User: The target is VapC9 PIN-like domain-containing protein.

Target sequence: MRREEIIVDTNALLIPGKFGIDIFEELERLGYRHVIVPKMVVNELKKLREREGEGESEDEGEGKGGGPKLTGKEKMAANVGYSLLQKYVDITISEQEHRSGYNRLRCTVTIEEGEKKGEKGEWMTDELIIALAAERKAAVLTNDRELRTKLSESGIVTVYLRGRNRLDETFS

Starting minibinder: QHSSSSEDEDEKLFIAKFYLRMAAKKTKRLTSLMKSPDYDEEEFREELEDLREAIEDLIQFLKENQ

In silico complex, binder last:
């Protein structure tokens, strides 16, 4: 059965800034045609971009690696992830409008609204991702061990960062 | 946001470095393709186009954040 769609979580969008990997190129390489980014994930990413000088002891011995203090590493990774996300979303919109001849394996990337089913609909992000993946029969890109375990228990294919330099699938 | 230009510059530089790193990876890949005994001109052209796009990503980012 061909996998066509993949859902990304918030930590996945931090991979580009943390490890220097264009996750969307990697997902294309793995054969995915459509990347789904839940709006809830985008909102979490925005919160990471807006965190201010908490200045917590983030093991501040890393002075050489980070110019900014604590908020720097995650905030910077969130900024890269957001910039990259917007670029691919803009490309997807442009290609839908013009039917570009440039379509070499480029996956589409969309931000999808959360489904407000149960009115009290306060989804935890993990719950939303699991439910959406089951409904769409989609894979999930995540590096969160707890989420990967839940997805494996539900028979959902996961993609994860391997060796800090590439994405790979798991078929538990 | 002009009053905190130092932090703003650090954020812009960090993103720009990401895009530059993507271009550098593609340049390395092009070099490897040229050295390959299985050289494929079509594959090389595709990677060259990918490099051009990576460079344009960096340029566009810098224009938008001048």
């Amino acid at each position: 059965m061909r996998r066509e769609e993949i859902i990304v979580d918030t930590n996945a969008l931090l991979i580009p800034g943390k490890f220097g990997i264009d996750i969307f190129e990697e997902l294309e390489r793995l054969g995915y045609r459509h990347v789904i980014v839940p709006k809830m994930v985008v909102n979490e990413l925005k919160k990471l971009r807006e965190r201010e000088g908490e200045g917590e002891s983030e093991d501040e011995g890393e002075g050489k690696g980070g110019g900014p203090k604590l908020t720097g590493k995650e905030k910077m990774a969130a900024n890269v992830g957001y910039s990259l996300l917007q670029k691919y979303v803009d490309i997807t919109i442009s290609e839908q409008e013009h039917r570009s001849g440039y379509n070499r394996l480029r996956c589409t990337v969309t931000i999808e609204e959360g489904e407000k089913k149960g009115e009290k609909g306060e989804w935890m992000t993990d719950e939303l991702i699991i439910a959406l993946a089951a409904e769409r029969k989609a894979a999930v890109l995540t590096n969160d061990r707890e989420l990967r375990t839940k997805l494996s228990e539900s028979g959902i294919v996961t993609v994860y960062l391997r060796g800090r330099n590439r994405l790979d699938e798991t078929f538990s | 946001q002009h009053s905190s230009s130092s932090e703003d510059e650090d954020e812009k530089l960090f993103i720009a470095k990401f895009y530059l790193r993507m271009a550098a990876k593609k340049t390395k890949r092009l070099t490897s393709l040229m050295k390959s005994p299985d050289y494929d001109e079509e594959e090389f052209r595709e990677e060259l186009e990918d490099l051009r796009e990576a460079i344009e990503d960096l340029i566009q980012f810098l224009k938008e954040n001048q």

All structures and effects on binding here are computed predictions, not measurements.

Should I prioritize a binder with leucine in place of Ile15 and phenylalanine in place of Asp57?

Model: No, predicted binding falls sharply. On the binder's first helix, Ile15 rests against target Asn79 and Val80; on its second, Asp57 forms a salt bridge with target Lys87. Leucine branches differently and phenylalanine cannot pair with a charge. Either could matter, but the mutant has no reliable pose to inspect.

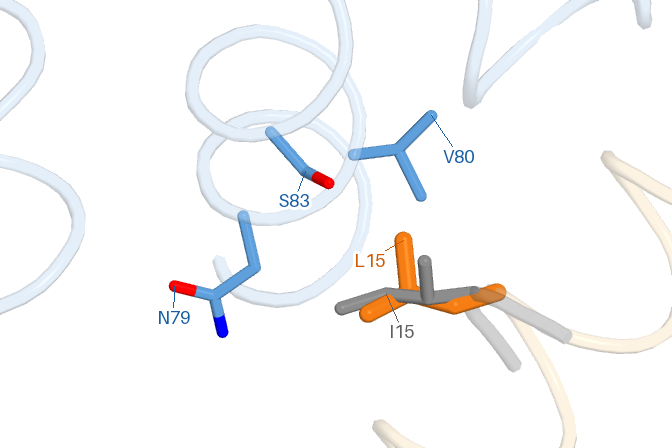
Leucine (orange) in place of Ile15 (gray), with target Asn79, Val80 and Ser83 in blue. Only one of the repeated predictions is pictured each time, with dashes for its possible hydrogen bonds; the text counts only contacts that most of the models share.

User: Do lysine in place of Glu11 and leucine in place of Phe18 undermine the starting design?

Model: Yes, severely in the prediction, with no dependable placement. Binder Glu11 pairs with target Lys75, which lysine may repel. Binder Phe18 lies against target Pro16, Gly20, Val80 and Leu84, a largely nonpolar patch that the smaller leucine may fill poorly.

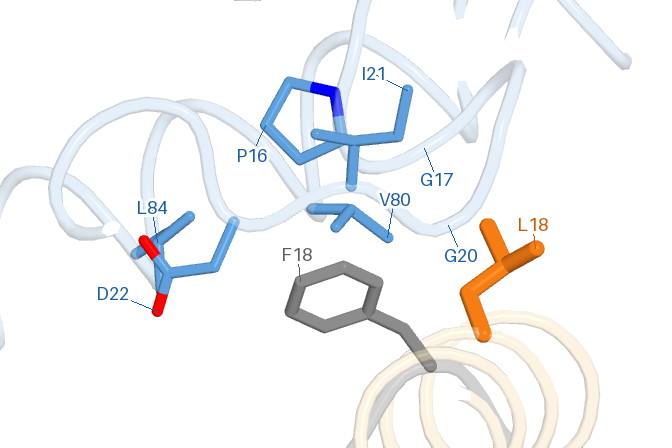
Leucine in place of Phe18, near target Pro16, Gly20, Val80 and Leu84.

User: Rank valine in place of Ile15, plus phenylalanine in place of Glu53, against the starting design.

Model: The mutant is predicted to bind more strongly and becomes the best design so far. Valine keeps the contacts with target Asn79 and Val80. On the second helix, position 53 trades a salt bridge with target Arg106 for packing against target Gly101 and Tyr102. An aromatic ring may suit that loop, though neither mutation is tested alone.

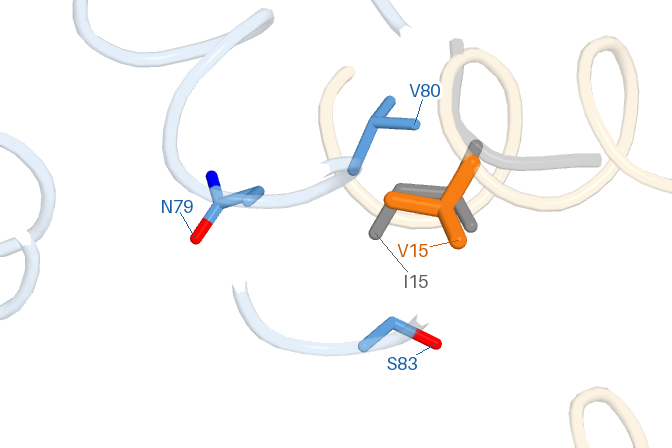
Valine in place of Ile15, near target Asn79, Val80 and Ser83.

User: Is binding kept, gained or lost with tyrosine in place of Asp10, leucine in place of Glu11 and tyrosine in place of Asp57?

Model: A large loss is expected, and no convincing pose emerges. Binder Asp10 only grazes target Met76, but the other two acids pair with target Lys75 and Lys87. Removing both salt bridges may leave the binder poorly anchored.

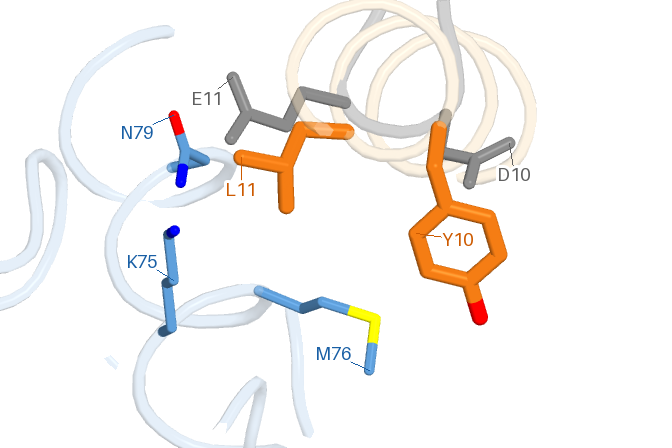
Leucine in place of Glu11 and tyrosine in place of Asp10, near target Lys75, Met76 and Asn79.

User: Do aspartate in place of Tyr19 and proline in place of Arg45 do anything to binding?

Model: Yes, they greatly weaken predicted binding and leave the pose uncertain. Binder Tyr19 hydrogen-bonds to target Ser83, including its backbone, which aspartate may be too short to reach. Binder Arg45 has no lasting target contact, but proline could disrupt the second helix.

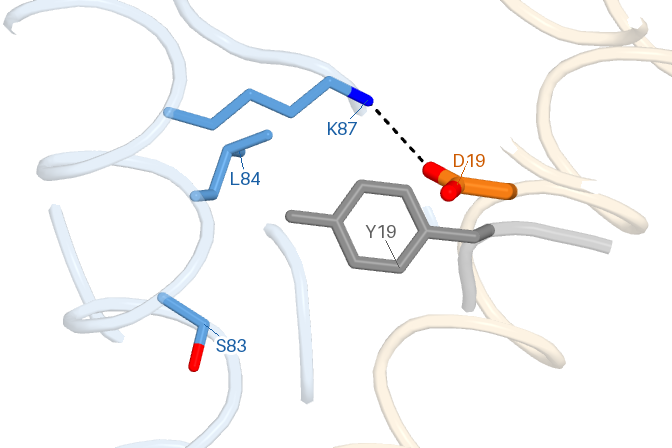
Aspartate in place of Tyr19, near target Ser83, Leu84 and Lys87.

User: Would serine in place of Glu11 and glutamine in place of Phe61 strengthen the grip?

Model: No, modelled binding stays roughly where it was, so neither is kept. Serine gives up the contacts with target Lys75 and Met76 but hydrogen-bonds to target Asn79, which may compensate. Binder position 61 just brushes target Ser83 either way.

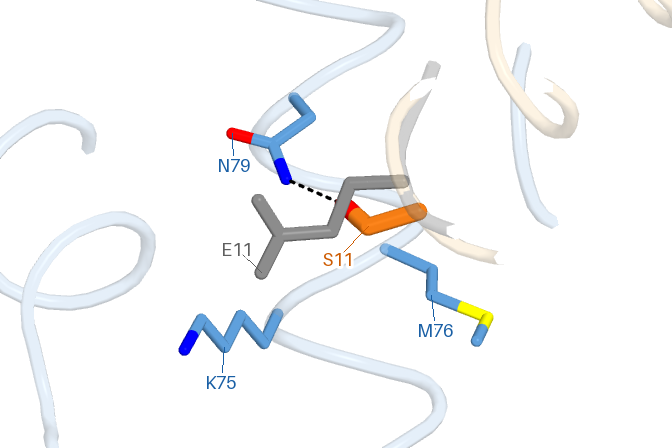
Serine in place of Glu11, near target Lys75, Met76 and Asn79.

User: Should I prioritize tyrosine in place of Phe18, tryptophan in place of Met22 and glutamate in place of Asp57?

Model: No, computed binding drops steeply, without a trustworthy pose. Tyrosine brings a hydroxyl to the nonpolar patch, tryptophan adds bulk where methionine meets target Gly20 and Asp22, and glutamate lengthens the acid facing target Lys87. Any of these could spoil the fit.

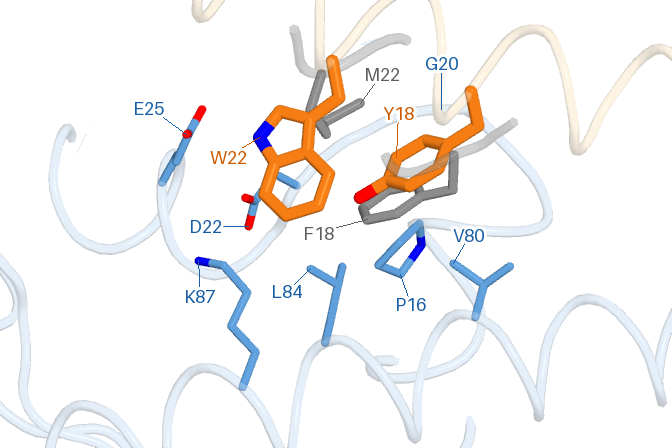
Tyrosine in place of Phe18 and tryptophan in place of Met22, near target Pro16, Gly20, Asp22 and Leu84.

User: Do methionine in place of Arg21 and methionine in place of Asp57 undermine the best design so far?

Model: Yes, predicted binding is far weaker, and the binder sits differently. Its position 21 goes from resting on target Gly20 to skimming it. Position 57 loses target Lys87 and only grazes target Ser83, suggesting that the salt bridge helps orient the binder.

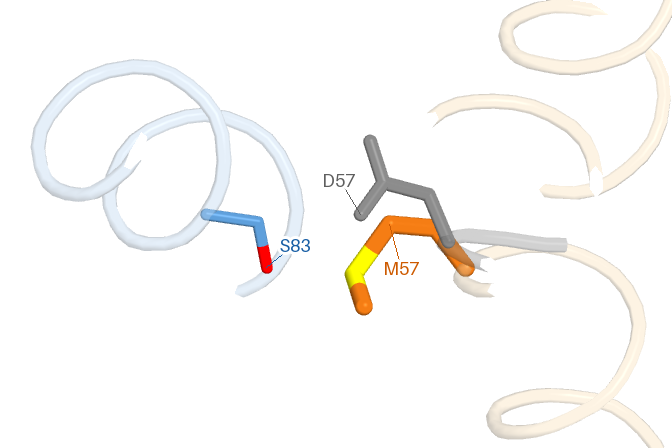
Methionine in place of Asp57, near target Ser83, with the old binder overlaid on the new pose.

User: Which binds more strongly, the best design so far or a mutant with glutamine in place of Met22 and tyrosine in place of Phe61?

Model: The mutant is stronger in the prediction, so both mutations carry forward. Where methionine lies against target Gly20 and Asp22, glutamine hydrogen-bonds to the Gly20 backbone. An amide plausibly suits this loop, where glycine leaves the backbone accessible. Binder position 61 still scarcely meets target Ser83, but it may contribute too.

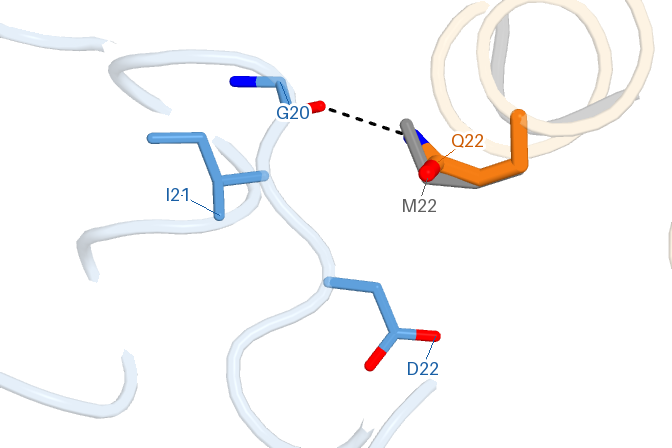
Glutamine in place of Met22, near target Gly20, Ile21 and Asp22.

User: Should methionine in place of Asp10 and leucine in place of Glu46 keep, gain or lose binding?

Model: They are expected to keep it, and are not adopted. Position 10 still only brushes target Met76. Position 46 grazes target Arg104 as before, and now Asn103 as well. These nonpolar side chains probably bury too little surface to help.

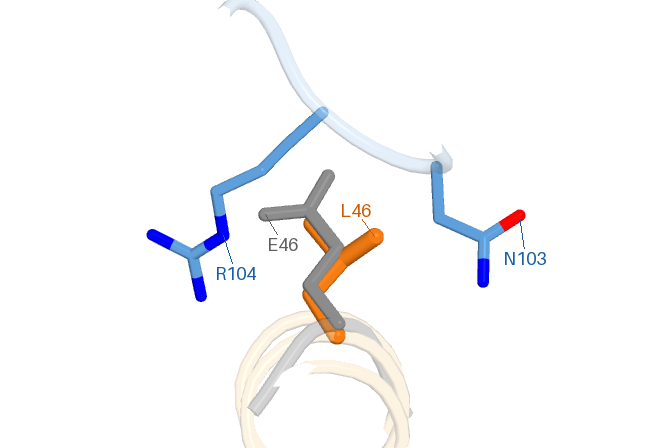
Leucine in place of Glu46, near target Asn103 and Arg104.

User: Do asparagine in place of Arg21, serine in place of Asp40 and tryptophan in place of Phe53 affect binding at all?

Model: Not really; the prediction is neutral and the best design so far stands. Asparagine loses the contact with target Gly20, and position 40, in a binder loop, has no steady contact either way. Tryptophan keeps a ring against target Tyr102 and also meets Gly101. Small gains and losses could be cancelling.

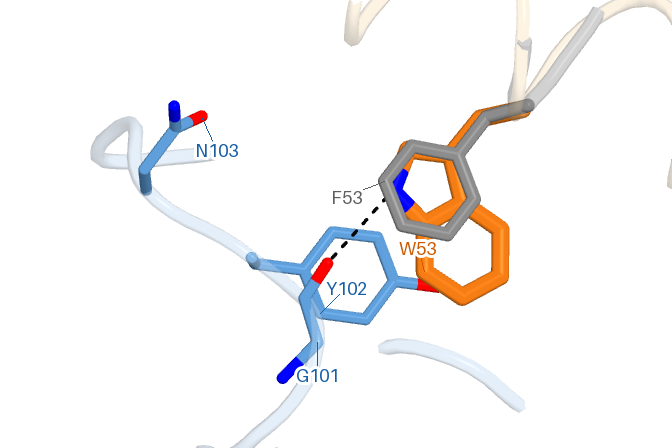
Tryptophan in place of Phe53, near target Gly101, Tyr102 and Asn103.

User: Would arginine in place of Tyr19, tyrosine in place of Lys25 and tryptophan in place of Phe53 tighten the grip?

Model: No, the modelled grip is much weaker, with no reliable placement. The previous mutant tolerates this tryptophan, so suspicion falls on the others. They put at risk the hydrogen bonds from binder Tyr19 to target Ser83 and from binder Lys25 to the backbone of target Gly20.

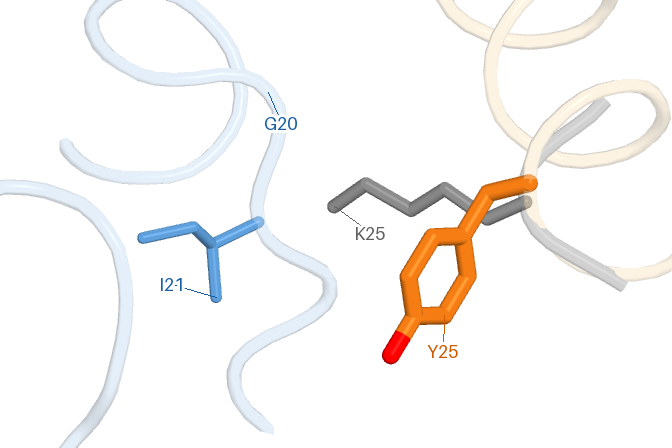
Tyrosine in place of Lys25, near target Gly20 and Ile21, with the mutant overlaid on the earlier pose.

User: Is a binder with alanine in place of Glu11 and threonine in place of Tyr19 worth prioritizing?

Model: No, predicted binding falls a long way and the pose shifts. Alanine meets target Asn79 and Val80 instead of Lys75 and Met76, while threonine loses the bonds to target Ser83 and merely skims Lys87. Binder Phe18 leaves target Val80, and binder Val15 slides toward target Ser83 and Leu84. A new salt bridge from binder Asp8 to target Arg49 apparently cannot compensate.

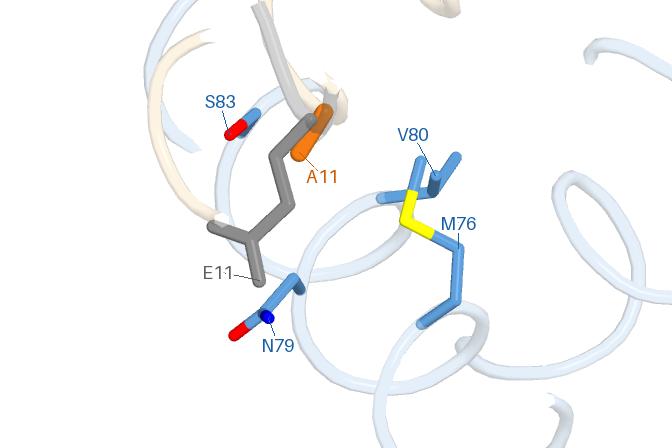
Alanine in place of Glu11, near target Met76, Asn79 and Val80, with the old binder overlaid on the new pose.

User: Do tyrosine in place of Glu11 and serine in place of Asp57 undermine what the binder already does well?

Model: Yes, the predicted loss is large and the pose unresolved. Neither replacement can keep the salt bridges to target Lys75 and Lys87. Since an earlier mutant manages without the first, the likelier causes are tyrosine's bulk or the missing acid at position 57.

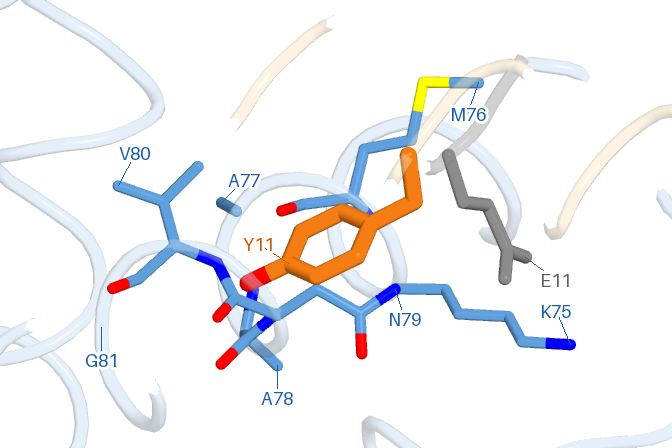
Tyrosine in place of Glu11, near target Lys75, Met76 and Asn79, with the mutant overlaid on the earlier pose.

User: Rank alanine in place of Glu46, plus lysine in place of Arg52, against the best design so far.

Model: The best design so far is predicted to bind more strongly. Alanine loses only a faint contact with target Arg104, and position 52 has no steady contact before or after. Binder Phe53 also comes away from target Tyr102, which may account for the loss, though the contacts do not show why it happens.

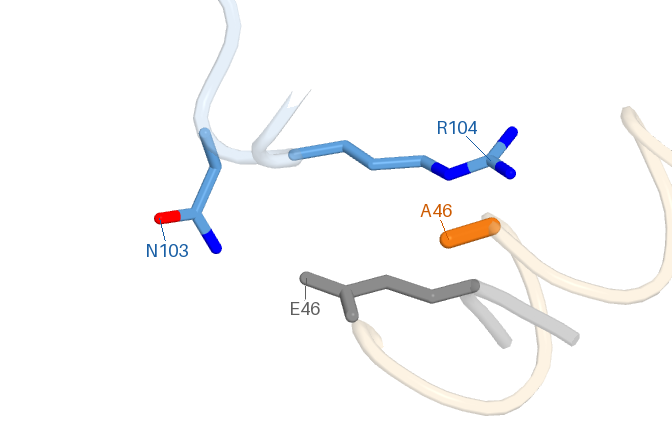
Alanine in place of Glu46, near target Asn103 and Arg104.

User: Is binding kept, gained or lost with asparagine in place of Tyr19, asparagine in place of Asp50 and threonine in place of Asp57?

Model: A heavy loss is expected, with no credible pose. The mutant removes the tyrosine bonded to target Ser83, the acid at position 50 paired with target Arg104 and Arg106, and the acid paired with target Lys87. Their effects cannot be separated, though positions 19 and 57 recur in earlier large losses.

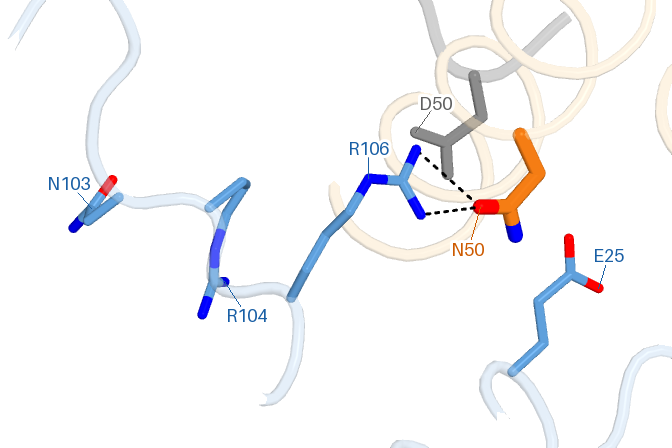
Asparagine in place of Asp50, near target Asn103, Arg104 and Arg106.

User: Do lysine in place of Asp10, threonine in place of Glu49 and glutamine in place of Asp50 do anything to binding?

Model: Yes, they strengthen predicted binding, and all are kept. Lysine settles against target Met76, which aspartate only grazes, perhaps thanks to its longer carbon chain. Position 49 gives up packing against target Asn103, and position 50 its salt bridges to target Arg104 and Arg106; both now just brush target Tyr102. The contacts do not fully explain the gain, and no single mutation can be credited.

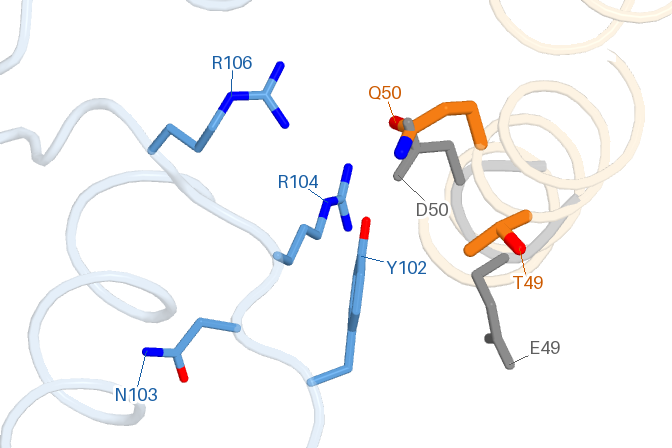
Glutamine in place of Asp50 and threonine in place of Glu49, near target Tyr102, Asn103, Arg104 and Arg106.

User: Which design is best overall, and what does this target want from a binder?

Model: That latest mutant is best, with far stronger predicted binding than the start. It carries the new residues Lys10, Val15, Gln22, Thr49, Gln50, Phe53 and Tyr61.

Final sequence: QHSSSSEDEKEKLFVAKFYLRQAAKKTKRLTSLMKSPDYDEEEFREELTQLRFAIEDLIQYLKENQ

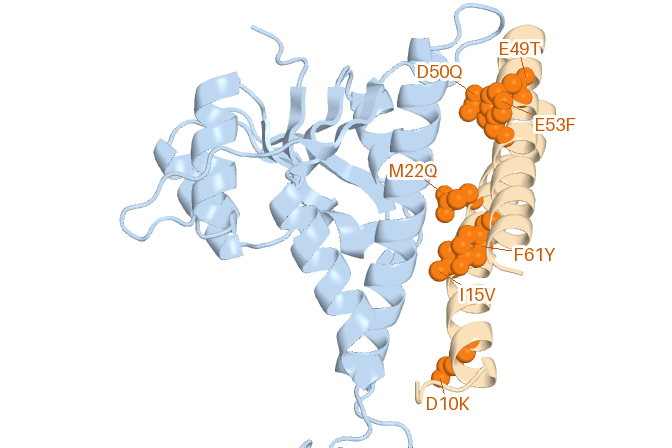
The final complex, with the target pale blue, the binder pale orange and side chains that differ from the start as orange spheres.

The predictions favor a first helix with a nonpolar center: binder Phe14, Val15 and Phe18 cover the surface around target Met76, Val80 and Leu84. Polar groups surround it. Binder Tyr19 hydrogen-bonds to target Ser83, binder Arg21, Gln22 and Lys25 bond to the target backbone at Phe19 and Gly20, and binder Lys26 pairs with target Glu25. Binder position 11 suits glutamate or serine, each of which finds a polar partner.

On the second helix, they favor an aromatic ring at position 53 against target Tyr102, and aspartate at 57 pairing with target Lys87 and Arg104. Binder Glu46, which ends up hydrogen-bonded to target Tyr102, also seems worth keeping, while the original salt bridges from positions 50 and 53 appear dispensable.

The predictions argue against replacing binder Phe18, Tyr19 or Asp57: every mutant that does so fares far worse, although each carries other mutations too. With the same caveat, they discourage lysine or bulky side chains at position 11 and proline within the second helix.